A nanobody against elongation factor Tu from Neisseria elongata

The nanobody covers a surface of beta strands and adjoining loops on Neisseria elongata elongation factor Tu, the protein that delivers aminoacyl-tRNA to the ribosome. The target chain used here may be a single domain of it.

Target sequence: MQCHIVWDKTWFAGKGRPCPNPVACTLYTQLHLPDGGWSVVPEFSDTPPALPSGESMAEKVYFLVESVPHELLQPGFAFNFMSGGHTVGRCTVIAPSHSG

Starting nanobody: QVQLVETGGGLVQAGGSLRLSCVASGGTSSIYNMGWFRQAPGKERDFVAGIILSIGSPYYQDSVKGRFTISRDNAKNTVYLQMNSLKPEDTAVYYCKAESFLDRGSPDYYTVWGRGTLVTVSS

Predicted structure:
């Protein structure tokens, strides 16, 4: 499953930094549910699709551990990208689209 | 605050078509994703279709691919769901969803739901 990320331009501008543009790497974030926090792993292609500044596409997104409710990462699911206790982006799970 | 209003629901025979509209108003420049969900009686609200607004890229639940088409009109802050080849199992209340952020110098994100529009597909 792919994940579309909209970075918080206001947050990064306030830090004097550009929004992330991950390439050929793996990030880590956490999904906070009523029953606990779960590590989520977006992986980024070495040839990411062209998107406007402040947006990224992870080619894969998955839970770090197998025992979590993997069914949550389906098309249309959205969650906050957390870093150091701060929300720095918003993630939406998508499926690759094609004609038809 | 963003507000969403759905229209276009109704009663249609199996094999028929309907077009749903969702009009967004209020702080709409902060919306980055819109989509449709549906809820049948006694079931959870299920994803139907979404669109990445910056690039106009649609994405779909597998069960509606080839039958439903999501599209947008950015000039009118409106998202459409064209539903073709309707089946009785498509009967549900259809909800528009938007993902937005508050433009107040703090990075808060929120989800907005419309009130829903009923689609009934008779056999």
């Amino acid at each position: 499953m792919q994940c579309h990320i909209v970075w918080d331009k206001t947050w990064f501008a306030g830090k004097g930094r550009p929004c992330p543009n991950p390439v050929a790497c793996t990030l880590y974030t956490q999904l906070h549910l009523p029953d606990g926090g779960w590590s989520v792993v977006p992986e980024f292609s070495d040839t990411p699709p062209a998107l406007p500044s402040g947006e990224s596409m992870a080619e894969k997104v998955y839970f770090l551990v197998e025992s979590v409710p993997h069914e949550l990462l389906q098309p249309g699911f959205a969650f906050n990208f957390m870093s150091g206790g701060h929300t720095v982006g918003r993630c939406t799970v998508i499926a690759p689209s094609h004609s038809g | 605050q963003v507000q969403l209003v759905e229209t276009g629901g109704g009663l249609v025979q199996a094999g028929g078509s309907l077009r749903l509209s969702c009009v967004a108003s209020g702080g709409t420049s902060s919306i980055y994703n819109m989509g449709w969900f549906r809820q049948a009686p006694g079931k959870e609200r299920d994803f139907v279709a979404g669109i990445i607004l910056s690039i106009g890229s649609p994405y779909y639940q597998d069960s509606v691919k080839g039958r439903f088409t999501i599209s947008r009109d950015n000039a009118k802050n409106t998202v459409y769901l064209q539903m073709n080849s309707l089946k009785p199992e498509d009967t549900a209340v259809y909800y528009c969803k938007a993902e937005s952020f508050l433009d107040r110098g703090s990075p808060d994100y929120y989800t907005v739901w419309g009130r829903g529009t009923l689609v009934t597909v008779s056999s």

Residues are numbered sequentially along each chain, without an antibody numbering scheme. All structures and binding effects described here are inferred by computation, and none is measured.

At the outset, the binder's CDR1 rests Tyr32 on target Val6 and Arg90. In CDR2, Ile52 meets target His4, Ile55 meets Leu51, Tyr59 meets Ile94, and Ser54 lies against Pro52 while hydrogen bonding to Glu55. Framework Phe37 and Phe47 cover the target's Pro75–Gly76 corner. In CDR3, Lys97 hydrogen bonds to the backbone of target Gly76, Glu99 forms a salt bridge with Arg90, and Tyr109 lies across Thr87, Gly89 and Arg90 while bonding to the Asp8 backbone. Each mutant is made from, and compared with, the best design so far, called the reference.

1. F101Y, in CDR3, is expected to enhance affinity. The binder's Phe101 has no stable contact with the target, whereas Tyr101 lies against target Asp8 and hydrogen bonds to it. The added hydroxyl probably gives the ring a polar partner at the edge of the site. This mutant becomes the reference.

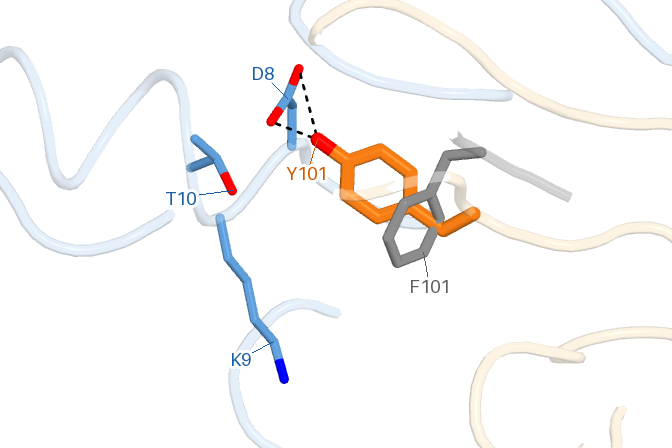
F101Y near target Asp8, Lys9 and Thr10, with the old side chain in gray, the new one in orange and target residues in blue. Each close-up shows one of several predicted models, with close polar atoms joined by dashes; the description keeps to bonds found in a majority of the models.

2. With G56D+L102F+Y109D, predicted affinity rises, and the pose shifts. In CDR3, Tyr109 had been covering target Thr87, Gly89 and Arg90, with its backbone partner by now Val6; Asp109 holds no steady contact. Phe102 takes over that patch and reaches Asp8 too, where Leu102 had been unengaged. A flat ring plausibly suits the exposed backbone at a glycine and the long arginine side chain beside it. Position 56, in CDR2, stays uninvolved. Elsewhere, binder Tyr32 trades Arg90 for His4, Tyr59 adds Thr92, and Lys97 comes near the like charge of Arg90. No mutation can be credited alone, and all three pass into the new reference, in which Tyr101 faces target Val6 and Glu55.

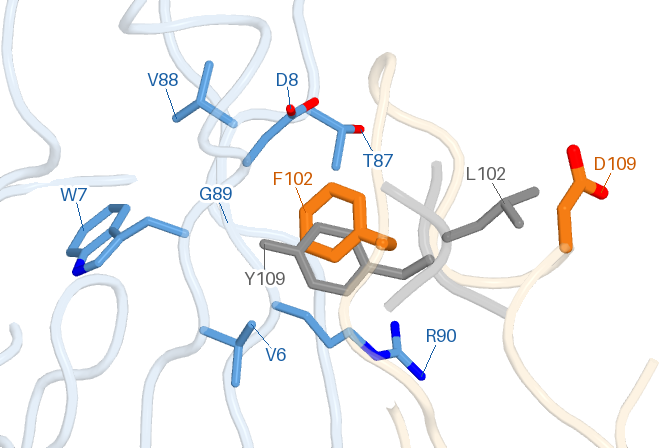
Y109D and L102F near target Val6 to Asp8 and Thr87 to Arg90, with the old binder superposed on the new pose.

3. Y59D is expected to reduce affinity sharply. The CDR2 tyrosine lies on target Thr92 and Ile94, and with aspartate there the complex has no reliable pose. A short, charged side chain is probably a poor cover for this largely nonpolar stretch of strand. The reference stays.

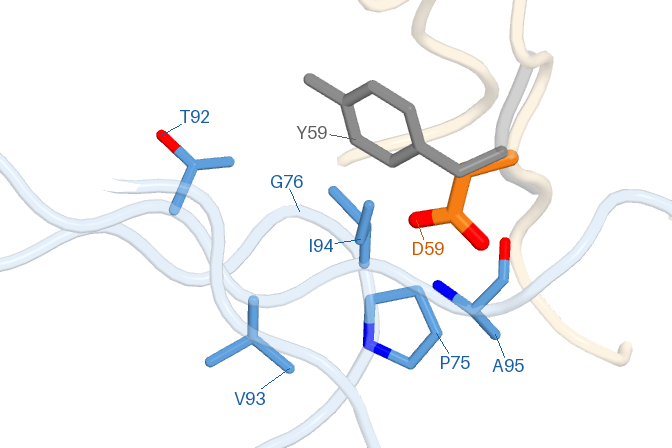
Y59D overlaid on the reference pose, near target Pro75, Gly76 and Thr92 to Ala95.

4. The Y101K mutant is expected to be a weaker binder, and is not kept. Tyr101 packs against target Val6 and Glu55 and hydrogen bonds to the latter. Lysine makes a salt bridge with Glu55, but it loses the Val6 contact and sits near the positive charge of target Lys9. The new ion pair apparently does not repay those costs.

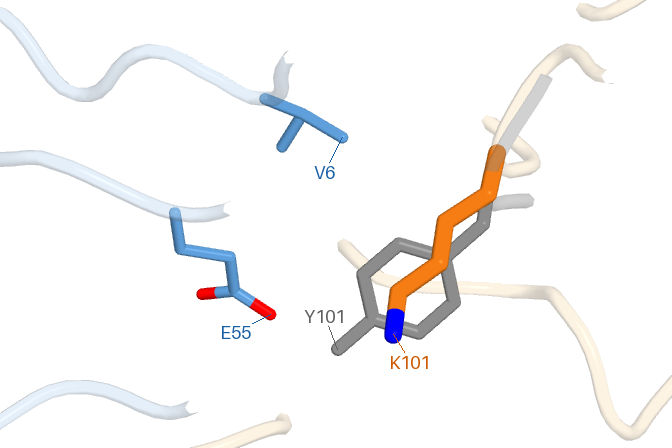
Y101K beside target Val6 and Glu55.

5. Predicted affinity falls steeply for Y59E+D103E+G105K, which cannot be placed on the target with confidence. In the reference, Tyr59 covers target Thr92 and Ile94, while in CDR3 Asp103 only grazes Asp8 and Thr10 and the Gly105 backbone bonds to Asp8. Another acid at position 59 is a likely culprit, given Y59D, though the other mutations may contribute.

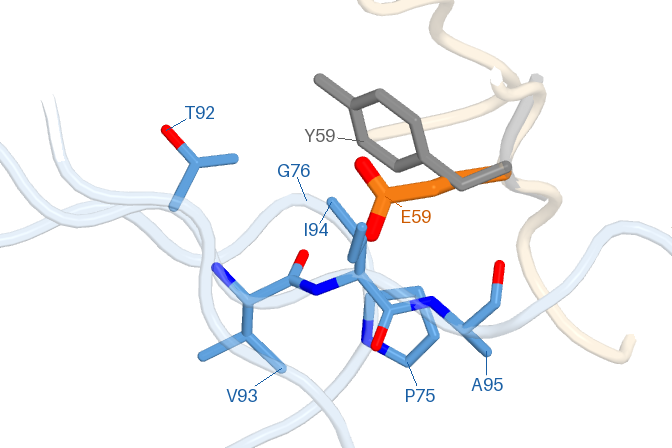
Y59E superposed on the reference pose, beside target Pro75, Gly76 and Thr92 to Ala95.

6. R104H is expected to leave affinity about the same. Arg104, in CDR3, just brushes target Asp8 and Thr10, and His104 makes a backbone hydrogen bond to Asp8. A main-chain bond needs no particular side chain, and this peripheral position seems to accept either residue. The reference keeps its arginine.

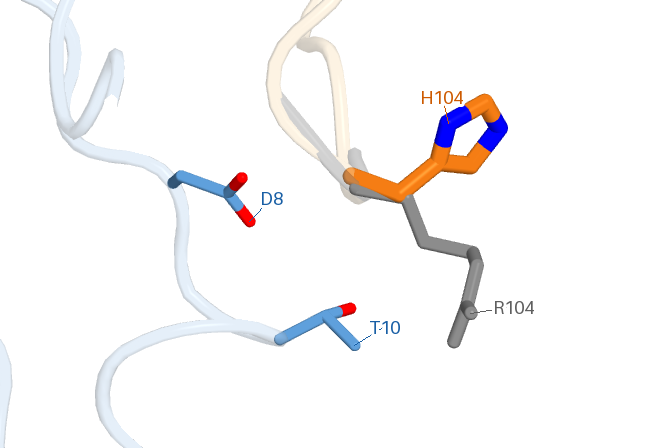
R104H next to target Asp8 and Thr10.

7. S54D is expected to hurt badly. The small CDR2 serine fits against target Pro52 and hydrogen bonds to Glu55, and the mutant yields no dependable pose. Aspartate would set one carboxylate against another where a hydroxyl could donate a hydrogen bond, which probably explains the loss.

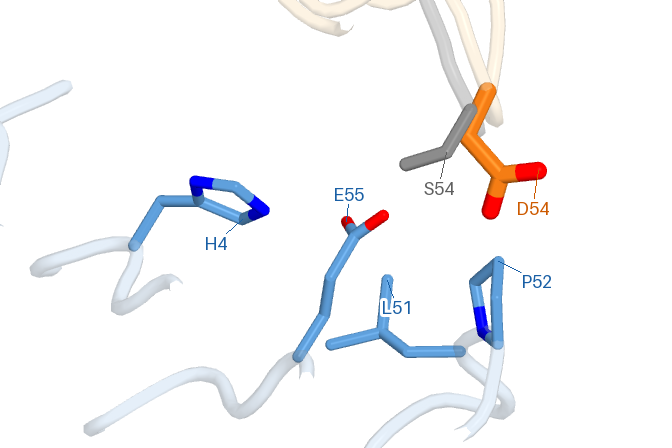
S54D overlaid on the reference pose, among target His4, Leu51, Pro52 and Glu55.

8. S54F+Y59L+E99H is far inferior by the computed score, and its placement is uncertain. It removes the serine that bonds to target Glu55, the ring on Thr92 and Ile94, and the glutamate that pairs with Arg90. Phenylalanine may be too bulky beside Pro52, and histidine offers arginine no negative charge, but these effects cannot be separated here.

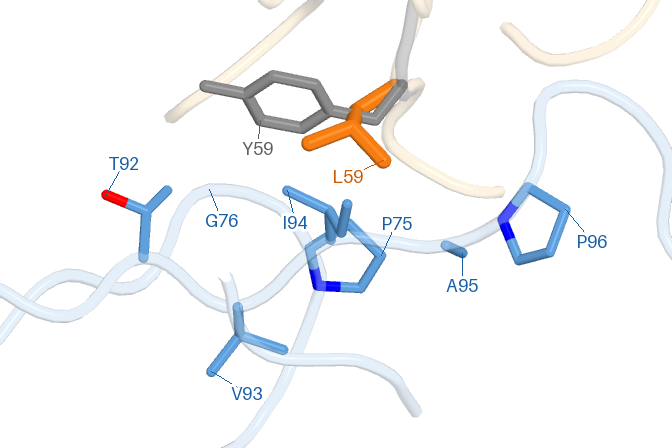
Y59L superposed on the reference pose, near target Pro75, Gly76 and Thr92 to Pro96.

9. Y59F is expected to reduce affinity, so the tyrosine stays. Phenylalanine still covers target Thr92 and Ile94, and binder Asn33 gains a hydrogen bond to Thr92. Further away, however, packing is lost between binder Tyr32 and target His4, Tyr101 and Glu55, and Pro107 and Arg90. The ring seems sufficient to hold a pose, while the hydroxyl may help seat the binder; the local contacts do not show how.

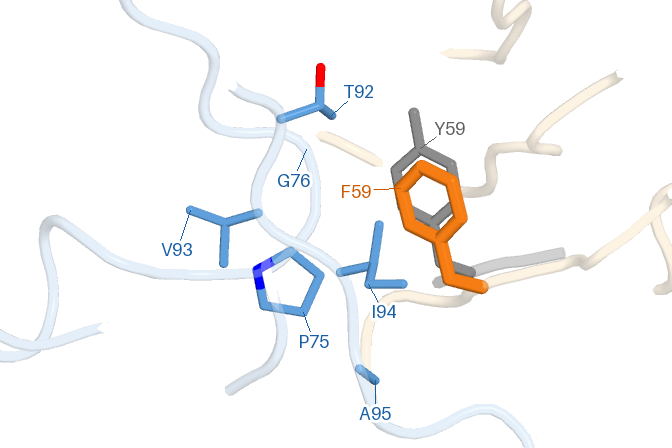
Y59F beside target Pro75, Gly76 and Thr92 to Ala95.

10. Y59L+F102I+D103I is expected to be a much weaker binder, and no convincing complex emerges. Aliphatic side chains replace both the ring on target Thr92 and Ile94 and the ring spanning Asp8, Thr87, Gly89 and Arg90. The lightly engaged Asp103 goes too. Nonpolar character alone seems insufficient, although the blame cannot be divided from this mutant.

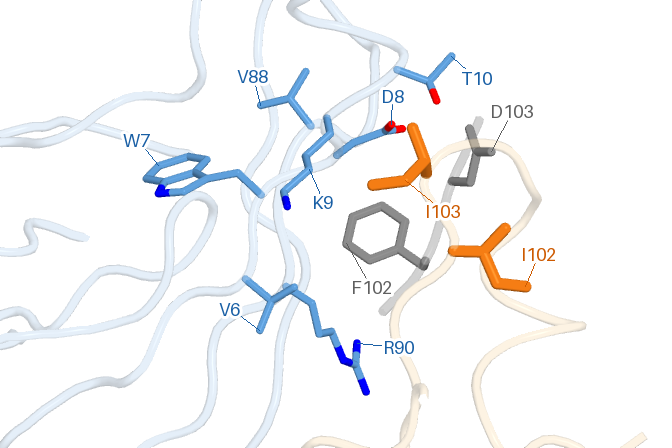
F102I and D103I overlaid on the reference pose, near target Val6 to Thr10, Val88 and Arg90.

11. E99D+D103E+G105M brings a large fall in predicted affinity. Asp99 keeps the charge of Glu99 but loses the salt bridge to target Arg90, presumably because it is one carbon shorter. Met105 lacks the backbone bond that glycine made to Asp8, and Glu103 only skims Thr10. Binder Pro107 also leaves Arg90, and relief of the like-charge approach between Lys97 and Arg90 does not compensate. Either the shorter acid or an altered CDR3 turn could be responsible.

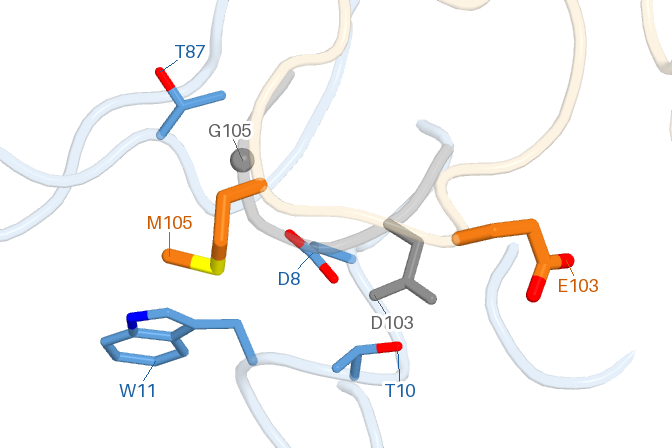
D103E and G105M near target Asp8, Thr10, Trp11 and Thr87.

12. Y32N+I55L+Y59L is expected to hurt severely, with no trustworthy pose to inspect. In the reference, Tyr32 covers target His4 and Val6, Ile55 meets Leu51, and Tyr59 covers Thr92 and Ile94. Asparagine offers much less surface than a ring, and leucine at 55 changes the branching, but with position 59 also mutated neither can be judged alone.

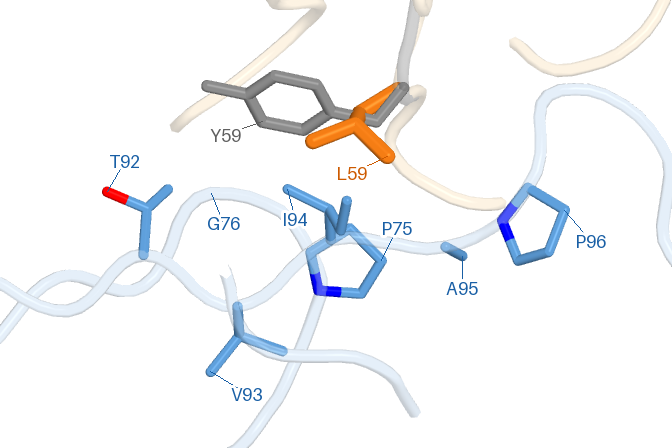
Y59L laid over the reference pose, beside target Pro75, Gly76 and Thr92 to Pro96.

13. F102I by itself is expected to reduce affinity greatly. Isoleucine still touches target Asp8, Gly89 and Arg90 but no longer reaches Thr87, and binder Pro107 comes away from both Thr87 and Arg90. The phenyl ring therefore seems both to cover the strand and to support the neighbouring part of CDR3, which a compact, branched side chain does poorly.

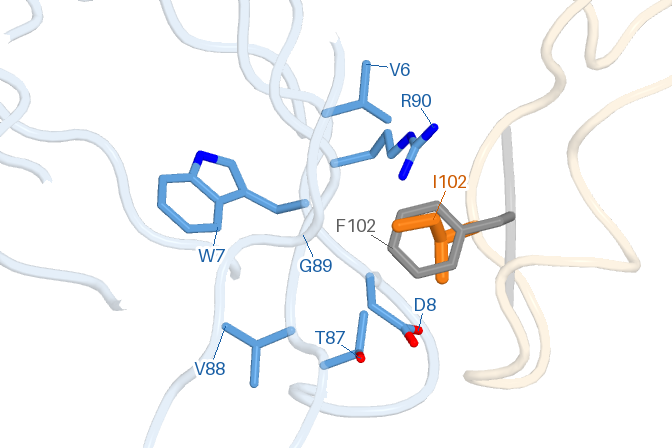
F102I near target Val6 to Asp8 and Thr87 to Arg90.

14. With F102K, predicted affinity falls. Lysine makes no lasting contact with the patch that phenylalanine covered, perhaps disfavored by target Arg90, and the pose shifts. Binder Tyr32 leaves His4, and Tyr101 loses both its packing and its hydrogen bond with Glu55. This again argues for keeping the ring, though the contacts do not explain why lysine costs less than isoleucine.

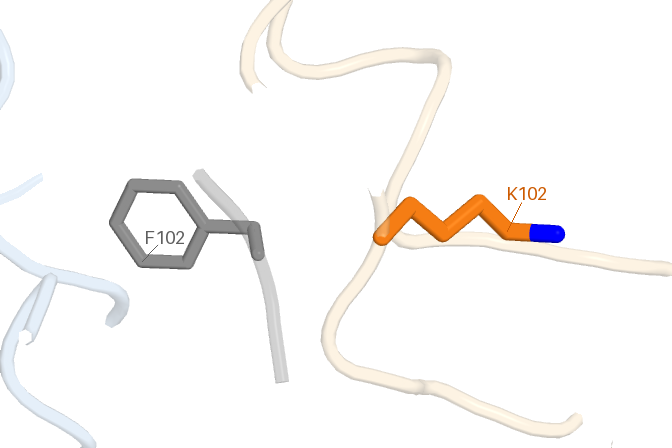
F102K with the old binder superposed on the new pose and no target residue close enough to draw.

15. Y32D+I52P+F102L is expected to be a far weaker binder, and its docking is unresolved. Tyr32 and Ile52 both normally rest on target His4, with Tyr32 also on Val6, so that strand loses cover from CDR1 and CDR2 together. Proline may also distort CDR2, while leucine removes the ring over Gly89 and Arg90. Any of these could contribute.

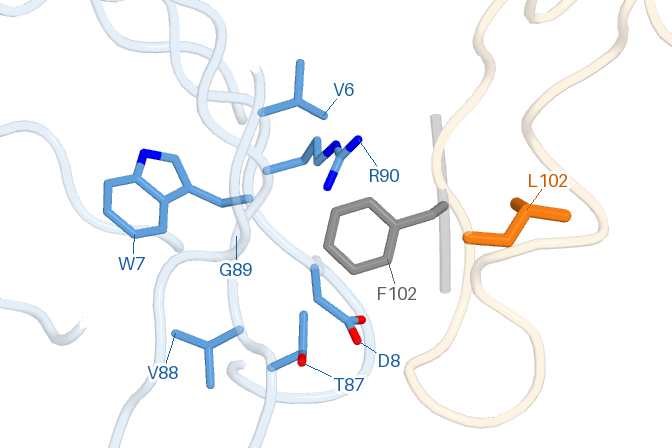
F102L overlaid on the reference pose, near target Val6 to Asp8 and Thr87 to Arg90.

16. Y59L alone is expected to reduce affinity drastically. Without the tyrosine on target Thr92 and Ile94, the binder finds no reliable placement. Leucine is nonpolar yet fares much worse than phenylalanine, suggesting that this site needs the reach and flat face of a ring. This mutation could by itself account for the outcomes of mutants 8, 10 and 12, which therefore say little about their other mutations.

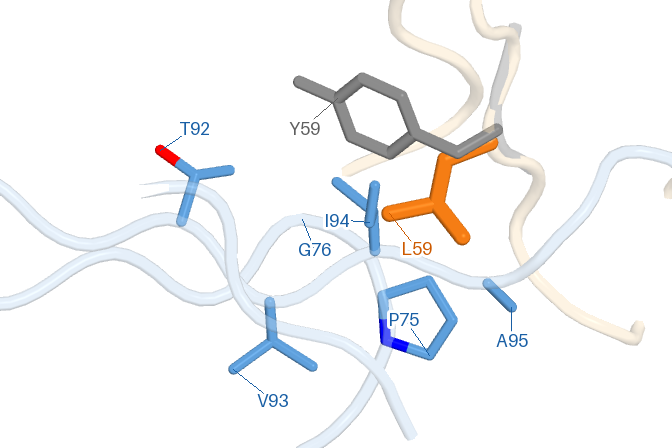
Y59L superposed on the reference pose, near target Pro75, Gly76 and Thr92 to Ala95.

17. S54E lowers predicted affinity by a wide margin and leaves the pose undetermined. As with aspartate, an acid replaces the serine that sits against target Pro52 and bonds to Glu55. Extra length provides no rescue, consistent with charge repulsion, crowding or both.

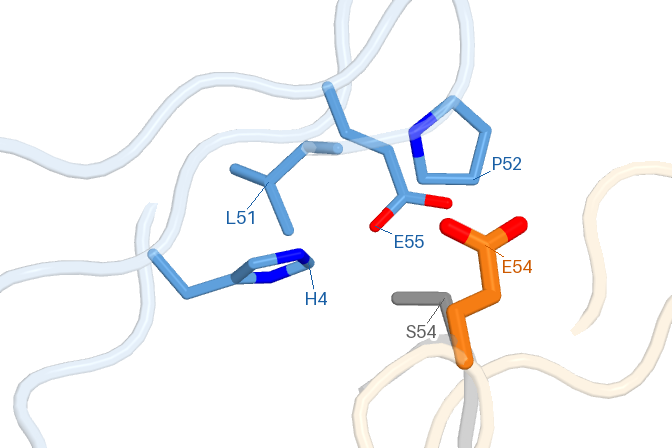
S54E laid over the reference pose, among target His4, Leu51, Pro52 and Glu55.

18. Y59P+Y101H+P107K is much inferior by the computed score and gives no credible complex. It removes the tyrosine on target Thr92 and Ile94, shortens the residue that meets Val6 and Glu55, and replaces the CDR3 proline lying on Asn80, Thr87 and Arg90. Lysine could be repelled by that arginine, but losing the ring at 59 may already be enough.

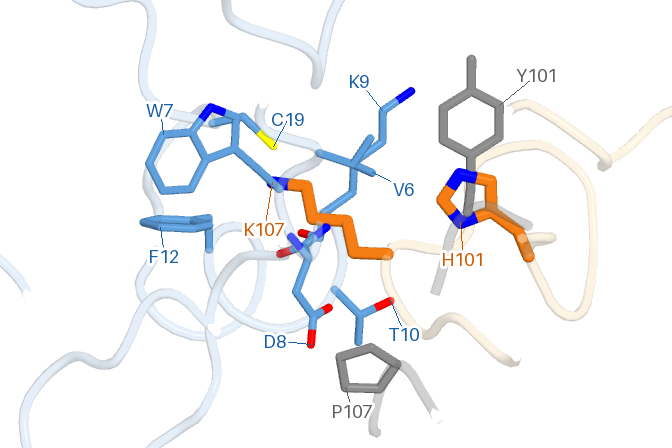
Y101H and P107K overlaid on the reference pose, near target Val6 to Lys9, Thr10, Phe12 and Cys19.

19. I55L+Y59G+F102L is expected to hurt greatly, and it too lacks a well-defined pose. Glycine leaves no side chain for target Thr92 and Ile94, leucine replaces the ring over Gly89 and Arg90, and the residue facing Leu51 changes shape. The result agrees with the single mutants at 59 and 102, while the effect of I55L remains unknown.

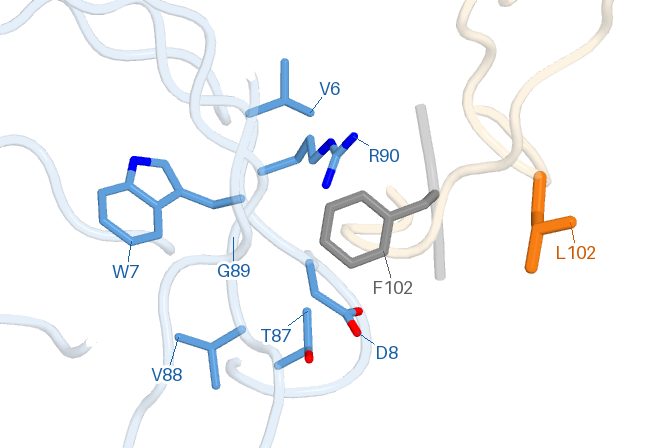
F102L superposed on the reference pose, beside target Val6 to Asp8 and Thr87 to Arg90.

The best design overall is mutant 2, which carries F101Y+G56D+L102F+Y109D relative to the start. It is expected to be a far stronger binder than the starting nanobody, and its interface is modelled with confidence.

Final nanobody: QVQLVETGGGLVQAGGSLRLSCVASGGTSSIYNMGWFRQAPGKERDFVAGIILSIDSPYYQDSVKGRFTISRDNAKNTVYLQMNSLKPEDTAVYYCKAESYFDRGSPDDYTVWGRGTLVTVSS

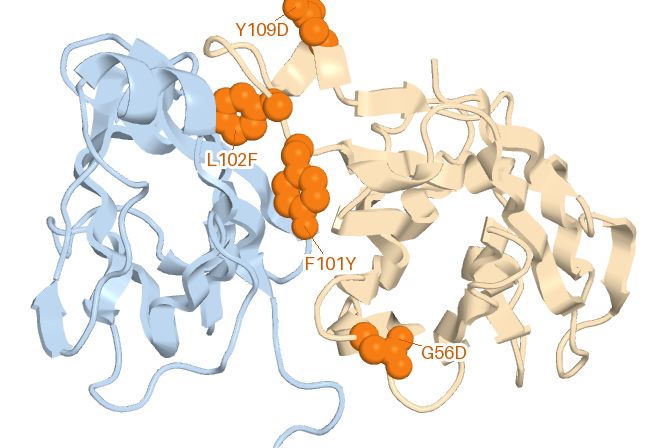
The whole final complex, with the target in pale blue, the binder in pale orange and side chains that differ from the start as orange spheres.

For this target, the predictions favor aromatic rings laid on the exposed strands, supported by well-placed polar groups. The clearest preferences are tyrosine at binder position 59, over target Thr92 and Ile94, and phenylalanine at 102, over Asp8, Thr87, Gly89 and Arg90. Position 101 favors tyrosine, which can both cover Val6 and bond to Glu55, and position 54 favors the small, neutral serine over either acid beside that same glutamate.

The binder's Glu99 and Pro107 at target Arg90, Gly105 at Asp8, Tyr32 and Ile52 on the His4 strand, and Ile55 on Leu51 also look worth keeping, though they were mutated only in combinations. Framework Phe47 covers Pro75 and Gly76 and is untested, while position 104 tolerates arginine or histidine. The predictions argue against acids at 54 or 59, aliphatic substitutes for the rings at 59 and 102, and lysine at 101 or 102, even where it gains a salt bridge.